# Mutating a helical minibinder against a Cytophagales response regulator

The target was a response regulator from Cytophagales, possibly a single domain of the full protein. Its site combined a hydrophobic patch, an acidic rim and a loop leading into a helix.

Target sequence: MSVEKTSTRCVWLVDDDDEDLLLMRAAFNSVDPGIEIRTMADGDELLPQLQRTQPFPDLILIDLNMIYVDGFEALRQVRALSQFSHLPVVVLTTSSNVADRQKSTALGADDFHTKPDSFTDLAQLARDLTRQWLPEPLA

Starting binder, 91 residues: DDDDEDVSEEDYEKMDKIVDAEFDKILKQLPGDDNLEEVLLEIDRLLEIVKKNGGKRYARYFFRLFIRRFVYYRRRIFGYYYRRRFYRRRR

Predicted complex (target, then binder):
Amino acid sequence: MSVEKTSTRCVWLVDDDDEDLLLMRAAFNSVDPGIEIRTMADGDELLPQLQRTQPFPDLILIDLNMIYVDGFEALRQVRALSQFSHLPVVVLTTSSNVADRQKSTALGADDFHTKPDSFTDLAQLARDLTRQWLPEPLA
Amino acid sequence: DDDDEDVSEEDYEKMDKIVDAEFDKILKQLPGDDNLEEVLLEIDRLLEIVKKNGGKRYARYFFRLFIRRFVYYRRRIFGYYYRRRFYRRRR
């Protein structure tokens, strides 16, 4: 008997682009199929999902360029609540400009990455993010 | 420059033909859709061909276009009607 903690490692992806969501799911699956991926197409779903979902994600990836609630606003909303201040939030976006990076940092992002231009590079980024932010899997 | 604007209708038709041809090759190699990673790696290999023939300035554009077409096809494949048309149309 075991109440196997299904607190599998979990990544939340906030991005309104179906292409990017498919790519990112595939990238993390290539690293470890045991990583749970939850996706949100609208930044205004992030905070309500955090408020009603346990366990919390180990990592949140936020795109900046979303139609309804942009990624800066989604980041601001999560960081405004102290109960979520410990959650790693990393920006992953098409932007490579310094102003977006600086604004993301000022709003409390833990890191900033420009979306790679190939699946191979995206898979490597997913591997790096897993190593950096996700806990070691339980044996 | 700033040239990630929409592709002209003529350029779109050229790229659409290229994407369709590459989809035929991908689907021959991967008869199911359970091999998503393998398909995405094949797209990367096709992007290398694009870089070689069109310069790497265009590779980001083609990557996004090819992924867009693949996502579109994947969405259709899960539909009963489109799955049947897809296989028949290949003939």

All structures and changes in binding described here were computed, not measured.

The target's L22, L23, A26 and F119 formed the patch, bordered by D17–D20 and the D117–S118 loop. From the binder's helix 2, L36, E37, L40 and L41 lay against the patch, while D44 hydrogen-bonded to target F119 and T120. Its helix 3 supplied packing from F63, I67, F70, V71 and R74, and salt bridges from R60, R64, R68 and R75. Each trial mutated the best design so far, called the parent.

## 1. L36V+R83Q

The L36V+R83Q variant was predicted to bind better and became the parent. In helix 2, the binder's L36 had rested on target L22 and A26, whereas the shorter valine reached only L22. Position 83, in helix 4, had no lasting contact before or after. The contacts did not explain the gain, and neither mutation was tested alone.

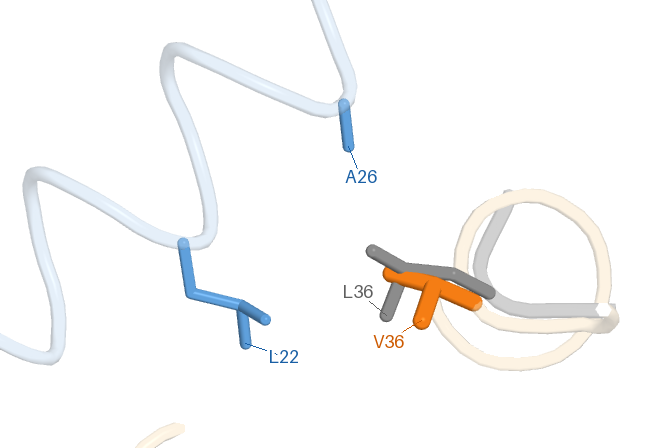
L36V beside target L22 and A26, with the old side chain gray, the new one orange and target residues blue. Each close-up shows one of several predicted models, with close polar atoms joined by dashes; some don't hold up in repeat predictions, and the text doesn't count them.

## 2. R74F+Y87N

For R74F+Y87N, the verdict was a predicted loss, so the parent stayed. The binder's R74, in helix 3, had leaned on target L22, and phenylalanine did not. A flexible arginine stem may have reached where a rigid ring could not, although Y87N, out of contact in helix 4, could also have contributed.

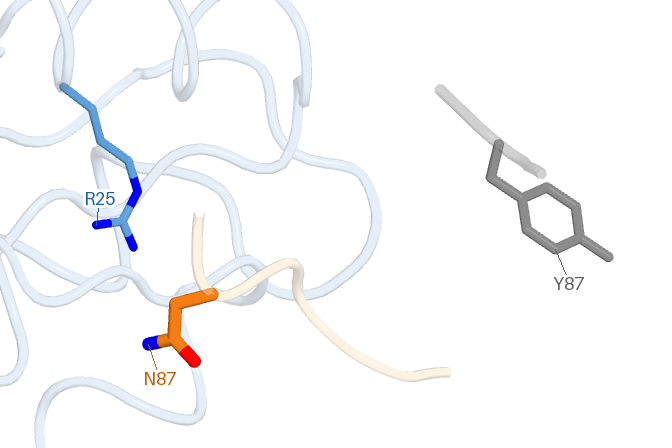
Y87N near target R25, with the old binder superposed on the new pose.

## 3. R85Y+F86N

With R85Y+F86N, the binder was expected to bind about as strongly as before, and the pair was not kept. Neither helix 4 position had engaged the target. The new Y85 settled against target D18 while N86 remained free, so an added contact brought no net benefit.

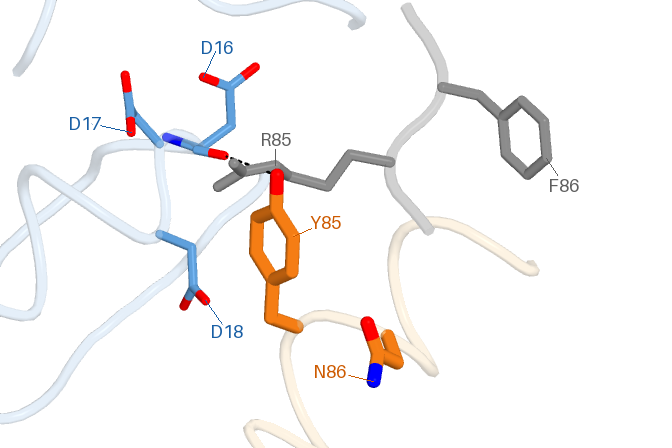
R85Y+F86N with target D16, D17 and D18, the old binder superposed on the new pose.

## 4. F70M+Y87I

The F70M+Y87I variant was predicted to bind less well and was dropped. In helix 3, the binder's F70 had covered target L22, a contact methionine lost, perhaps for want of a broad, flat face. Position 87 stayed off the interface. The pose shifted and binder E37 found a hydrogen bond to target N29, which evidently did not compensate.

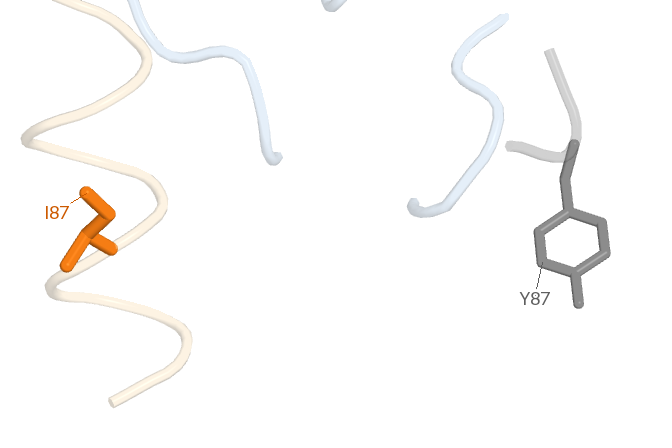
Y87I, with the old binder superposed on the new pose.

## 5. R75Q+R84Y

R75Q+R84Y came out as a predicted gain and became the parent. Glutamine gave up the salt bridge from binder R75, in helix 3, to target D18. In helix 4, Y84 grazed target D16 and D18, where arginine had made no lasting contact.

The binder moved, losing the bridge from its R64 to target D17 but bringing its V71 against target D18 and L22. That packing may have been worth more than the ion pairs, which often contribute little when exposed to water.

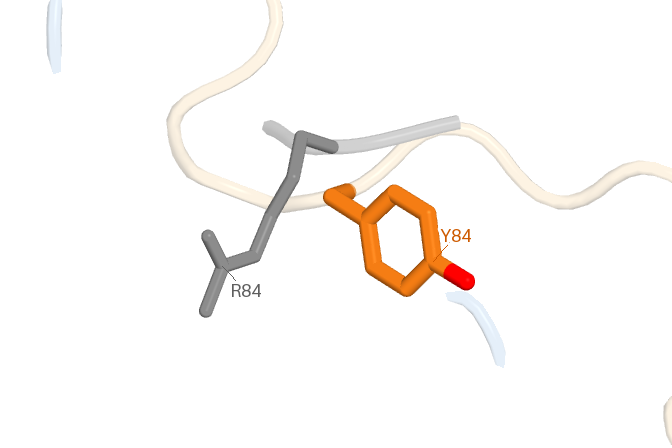
R84Y, with the old binder overlaid on the new pose.

## 6. L47Y+R64E

Given L47Y+R64E, the binder was expected to bind far more weakly, and the parent stood. Position 47, in helix 2, skimmed target D117 with either side chain. Binder R64 had brushed target E19, while glutamate made no stable contact and was plausibly repelled by the acidic rim. As the pose shifted, binder F63 came off target D117, and binder V71 off target L22.

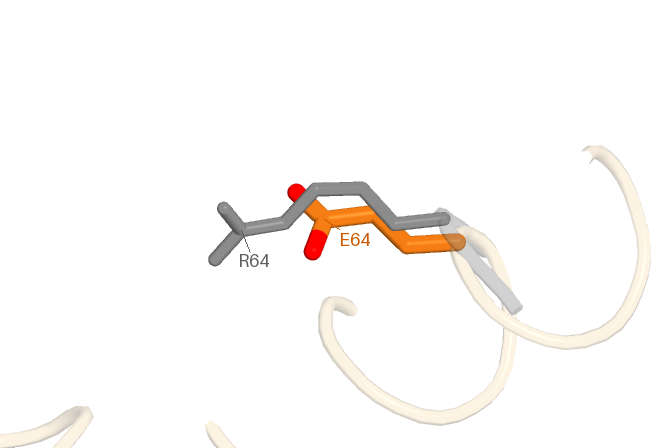
The R64E mutation in close-up.

## 7. F86L+R89F

F86L+R89F was predicted to leave the binder less able to bind and was set aside. Neither helix 4 position held the target before or after, yet the pose moved. Binder R60 and R64 gained salt bridges to target D117 and D17, and binder R68 packed against target E19, but V71 lost its contact with target D18. Any effect of the mutations was presumably indirect.

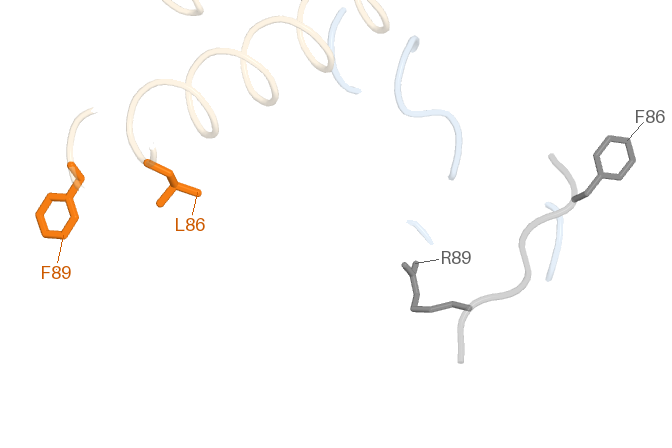
F86L+R89F, with the old binder overlaid on the new pose.

## 8. E37P+Y84K

The computed verdict on E37P+Y84K was neutral, leaving the parent unchanged. Binder E37 had lain against target S30 and F119, whereas proline only grazed F119. Lysine lost Y84's faint contacts with target D16 and D18, and the pose shifted. Neither original side chain seemed essential, unless opposing effects cancelled.

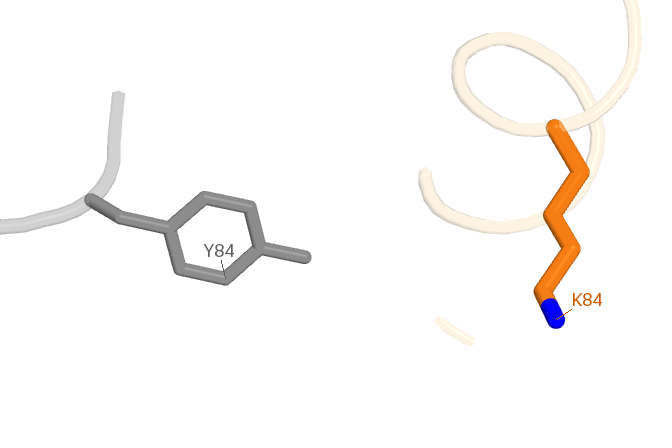
Y84K, with the old binder superposed on the new pose.

## 9. D44R+Y82H

With D44R+Y82H, predicted binding was far weaker, and the pair was rejected. Binder D44 had nestled against target S118 and F119, hydrogen-bonding to the backbone of F119 and T120 and to the T120 side chain. A carboxylate suits the exposed amides at the start of a helix, and arginine probably could not replace such a cap. Binder Y82 had been out of contact. The variant could not be placed reliably, so its contacts were unknown.

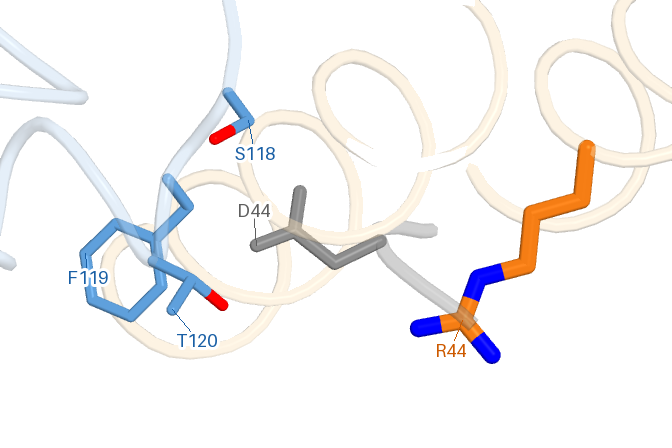
D44R with target S118, F119 and T120, the variant superposed on the parent's pose.

## 10. F63D+R88M

The F63D+R88M variant was predicted to be far less able to bind and was discarded. Binder F63 had spanned target L23, D117 and S118, while R88 had only brushed the target's Y68. No trustworthy pose emerged. The likelier cause was replacing the ring with a small, charged group between a leucine and an acidic loop.

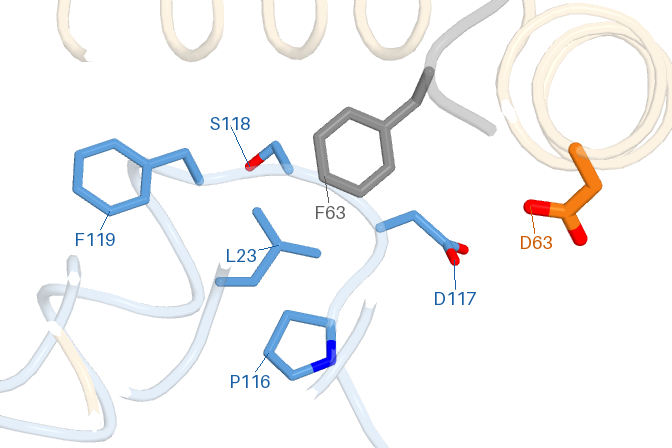
F63D with target L23 and P116–F119, the variant superposed on the parent's pose.

## 11. R68S+Y87L

R68S+Y87L registered as a predicted loss and was not carried forward. In helix 3, serine replaced R68's salt bridge to target E19 with a hydrogen bond, while L87 lost a glancing contact with target Y68. Binder L40 picked up target L22, but V71 left target D18 and L22. Either the missing charge pair or the rearranged packing could have mattered.

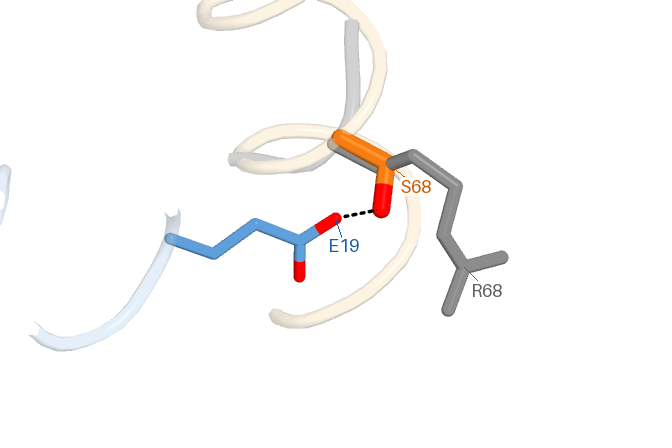
R68S beside target E19.

## 12. Q83F+R88Y

Carrying Q83F+R88Y, the binder was expected to bind less strongly, so the parent remained. Position 83 stayed clear of the target, and Y88 lost arginine's light touch on target Y68. In the shifted pose, binder L40 and R68 packed against target L22 and E19, and binder R60 bridged to target D117. Binder V71 again lost target D18, a possible reason for the decline.

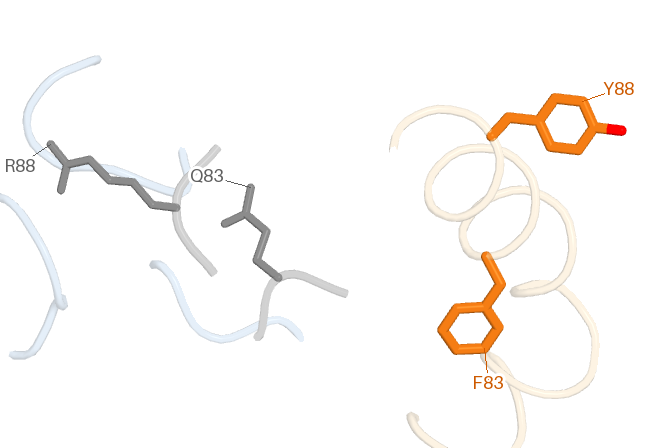
Q83F+R88Y, with the old binder overlaid on the new pose.

## 13. F63V+R85F

The F63V+R85F variant was predicted to bind far less well and was dropped. It had no dependable pose. Binder R85 had not engaged the target, which pointed to position 63. Valine kept the hydrophobic character there but was probably too short to span target L23 and the loop.

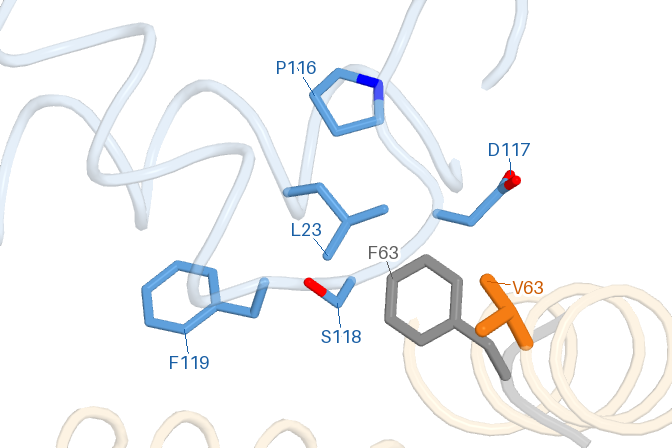
F63V with target L23 and P116–F119, the variant overlaid on the parent's pose.

## 14. F63I+R89T

For F63I+R89T, the verdict was a large predicted loss, and the parent stayed. Placement was again uncertain, and binder R89 had been off the interface. Isoleucine is larger than valine, but its branched shape apparently could not reproduce the ring's fit against target L23, D117 and S118.

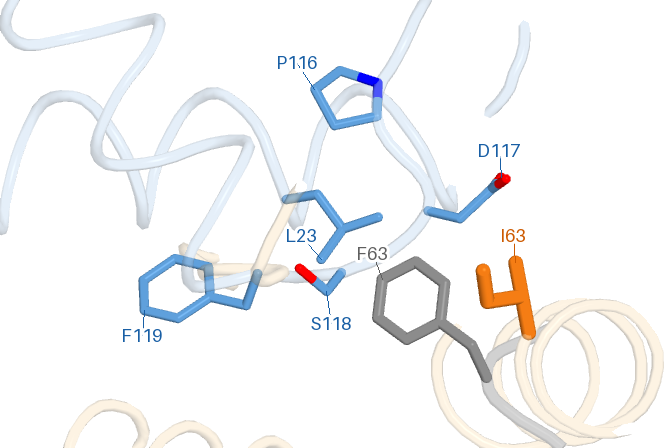
F63I with target L23 and P116–F119, the variant superposed on the parent's pose.

## 15. D44H+L47A

With D44H+L47A, the binder was expected to bind far more weakly, and neither mutation was kept. The model gave no reliable pose. Binder L47 had only skimmed target D117, so position 44 was the stronger suspect. Histidine can form hydrogen bonds, but likely lacked the charge and geometry to cap target F119 and T120.

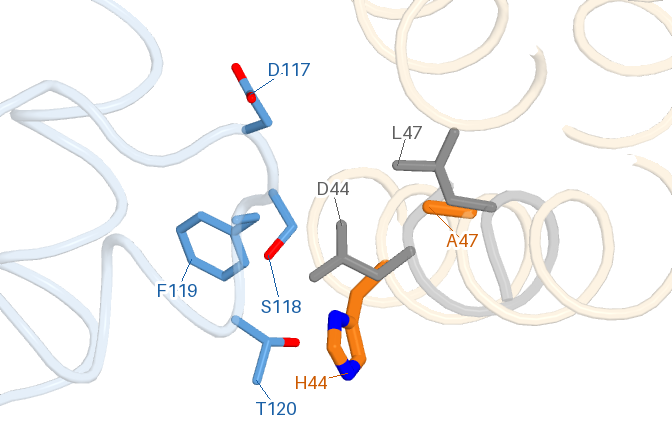
D44H+L47A with target D117–T120, the variant overlaid on the parent's pose.

## 16. D44P+F63L

D44P+F63L was predicted to leave the binder far less able to bind and was rejected. No convincing pose was found. Proline removed the carboxylate that had held target F119 and T120 and may have distorted helix 2, while leucine removed the ring beside target L23. Their effects could not be separated.

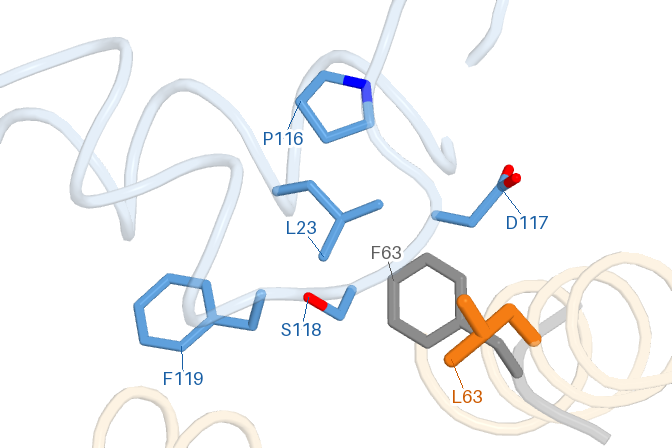
F63L with target L23 and P116–F119, the variant superposed on the parent's pose.

## 17. V36Y+L41F

V36Y+L41F produced a large computed loss and was discarded. Binder V36 had by now only grazed target L22 and A26, and tyrosine pressed on A26. F41 met target F119, as leucine had, while binder V71 lost target D18. The bulkier rings on helix 2 may have crowded the interface, though these modest changes hardly explained so large a drop.

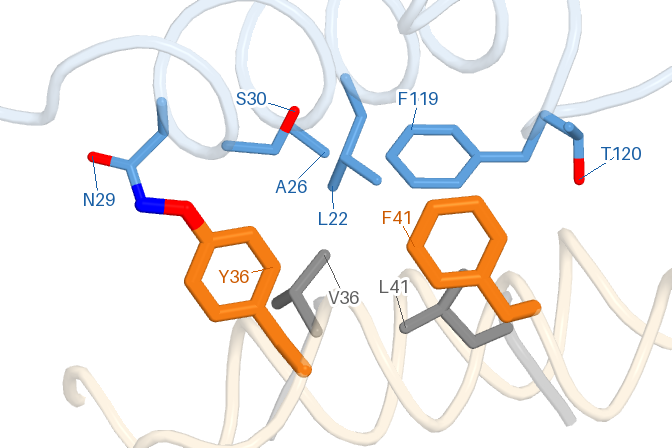
V36Y+L41F with target L22, A26, N29, S30, F119 and T120.

## 18. A59S+I67V

With A59S+I67V, the binder was expected to bind more strongly, and this variant became the parent. In helix 3, position 59 stayed out of contact, and V67 kept isoleucine's packing against target E19 and L23. Binder F63 now also reached target F119, and binder R68 packed against target E19. The smaller valine may have let the helix settle more closely, though a contribution from serine could not be excluded.

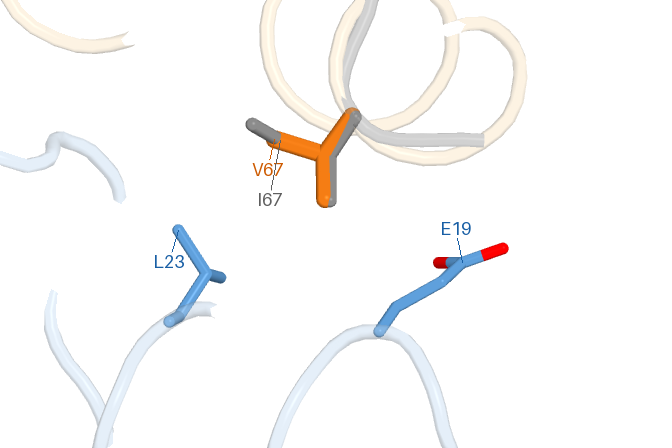
I67V beside target E19 and L23.

## The final design

The best design came from trial 18, carried L36V+A59S+I67V+R75Q+R83Q+R84Y, and was predicted to bind far better than the start. Its interface was modelled with confidence and included a hydrogen bond from binder Q75 to target D18.

Final sequence: DDDDEDVSEEDYEKMDKIVDAEFDKILKQLPGDDNVEEVLLEIDRLLEIVKKNGGKRYSRYFFRLFVRRFVYYRQRIFGYYYQYRFYRRRR

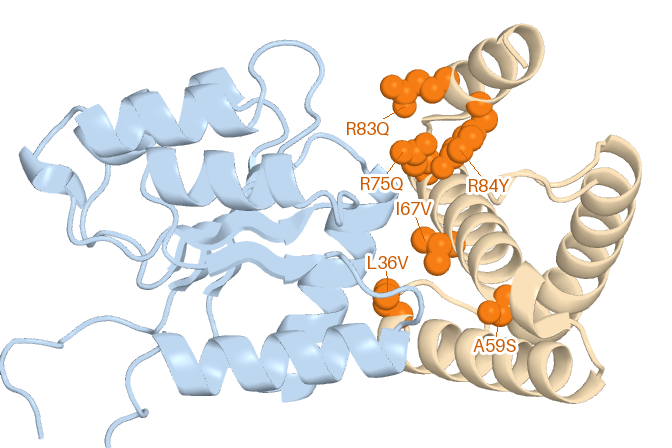
The final complex, with the target pale blue, the binder pale orange and side chains that differ from the start as orange spheres.

## What this target wants from a binder

The predictions favored an aspartate at binder position 44, capping target F119 and T120, and a phenylalanine at 63, lying between target L23 and D117–F119. Every variant that replaced either fared far worse, although each carried a second mutation.

Around these, they favored moderately sized hydrophobic side chains on the binder: leucines at 40 and 41 against target F119, valine at 67 against target L23, and valine at 71 against target D18, E19 and L22. Keeping binder F70 on target L22 and binder R68 at target E19 also looked preferable, and binder R60 paired with target D117 in the final model. Extra salt bridges did not ensure improvement, and a neutral glutamine served at 75.

The predictions argued against paired aromatics at binder positions 36 and 41 and, more tentatively, against an acid at 64 or a ring at 74. Mutations confined to helix 4 brought no gain, and every variant that pulled binder V71 off target D18 or L22 was predicted to bind less well.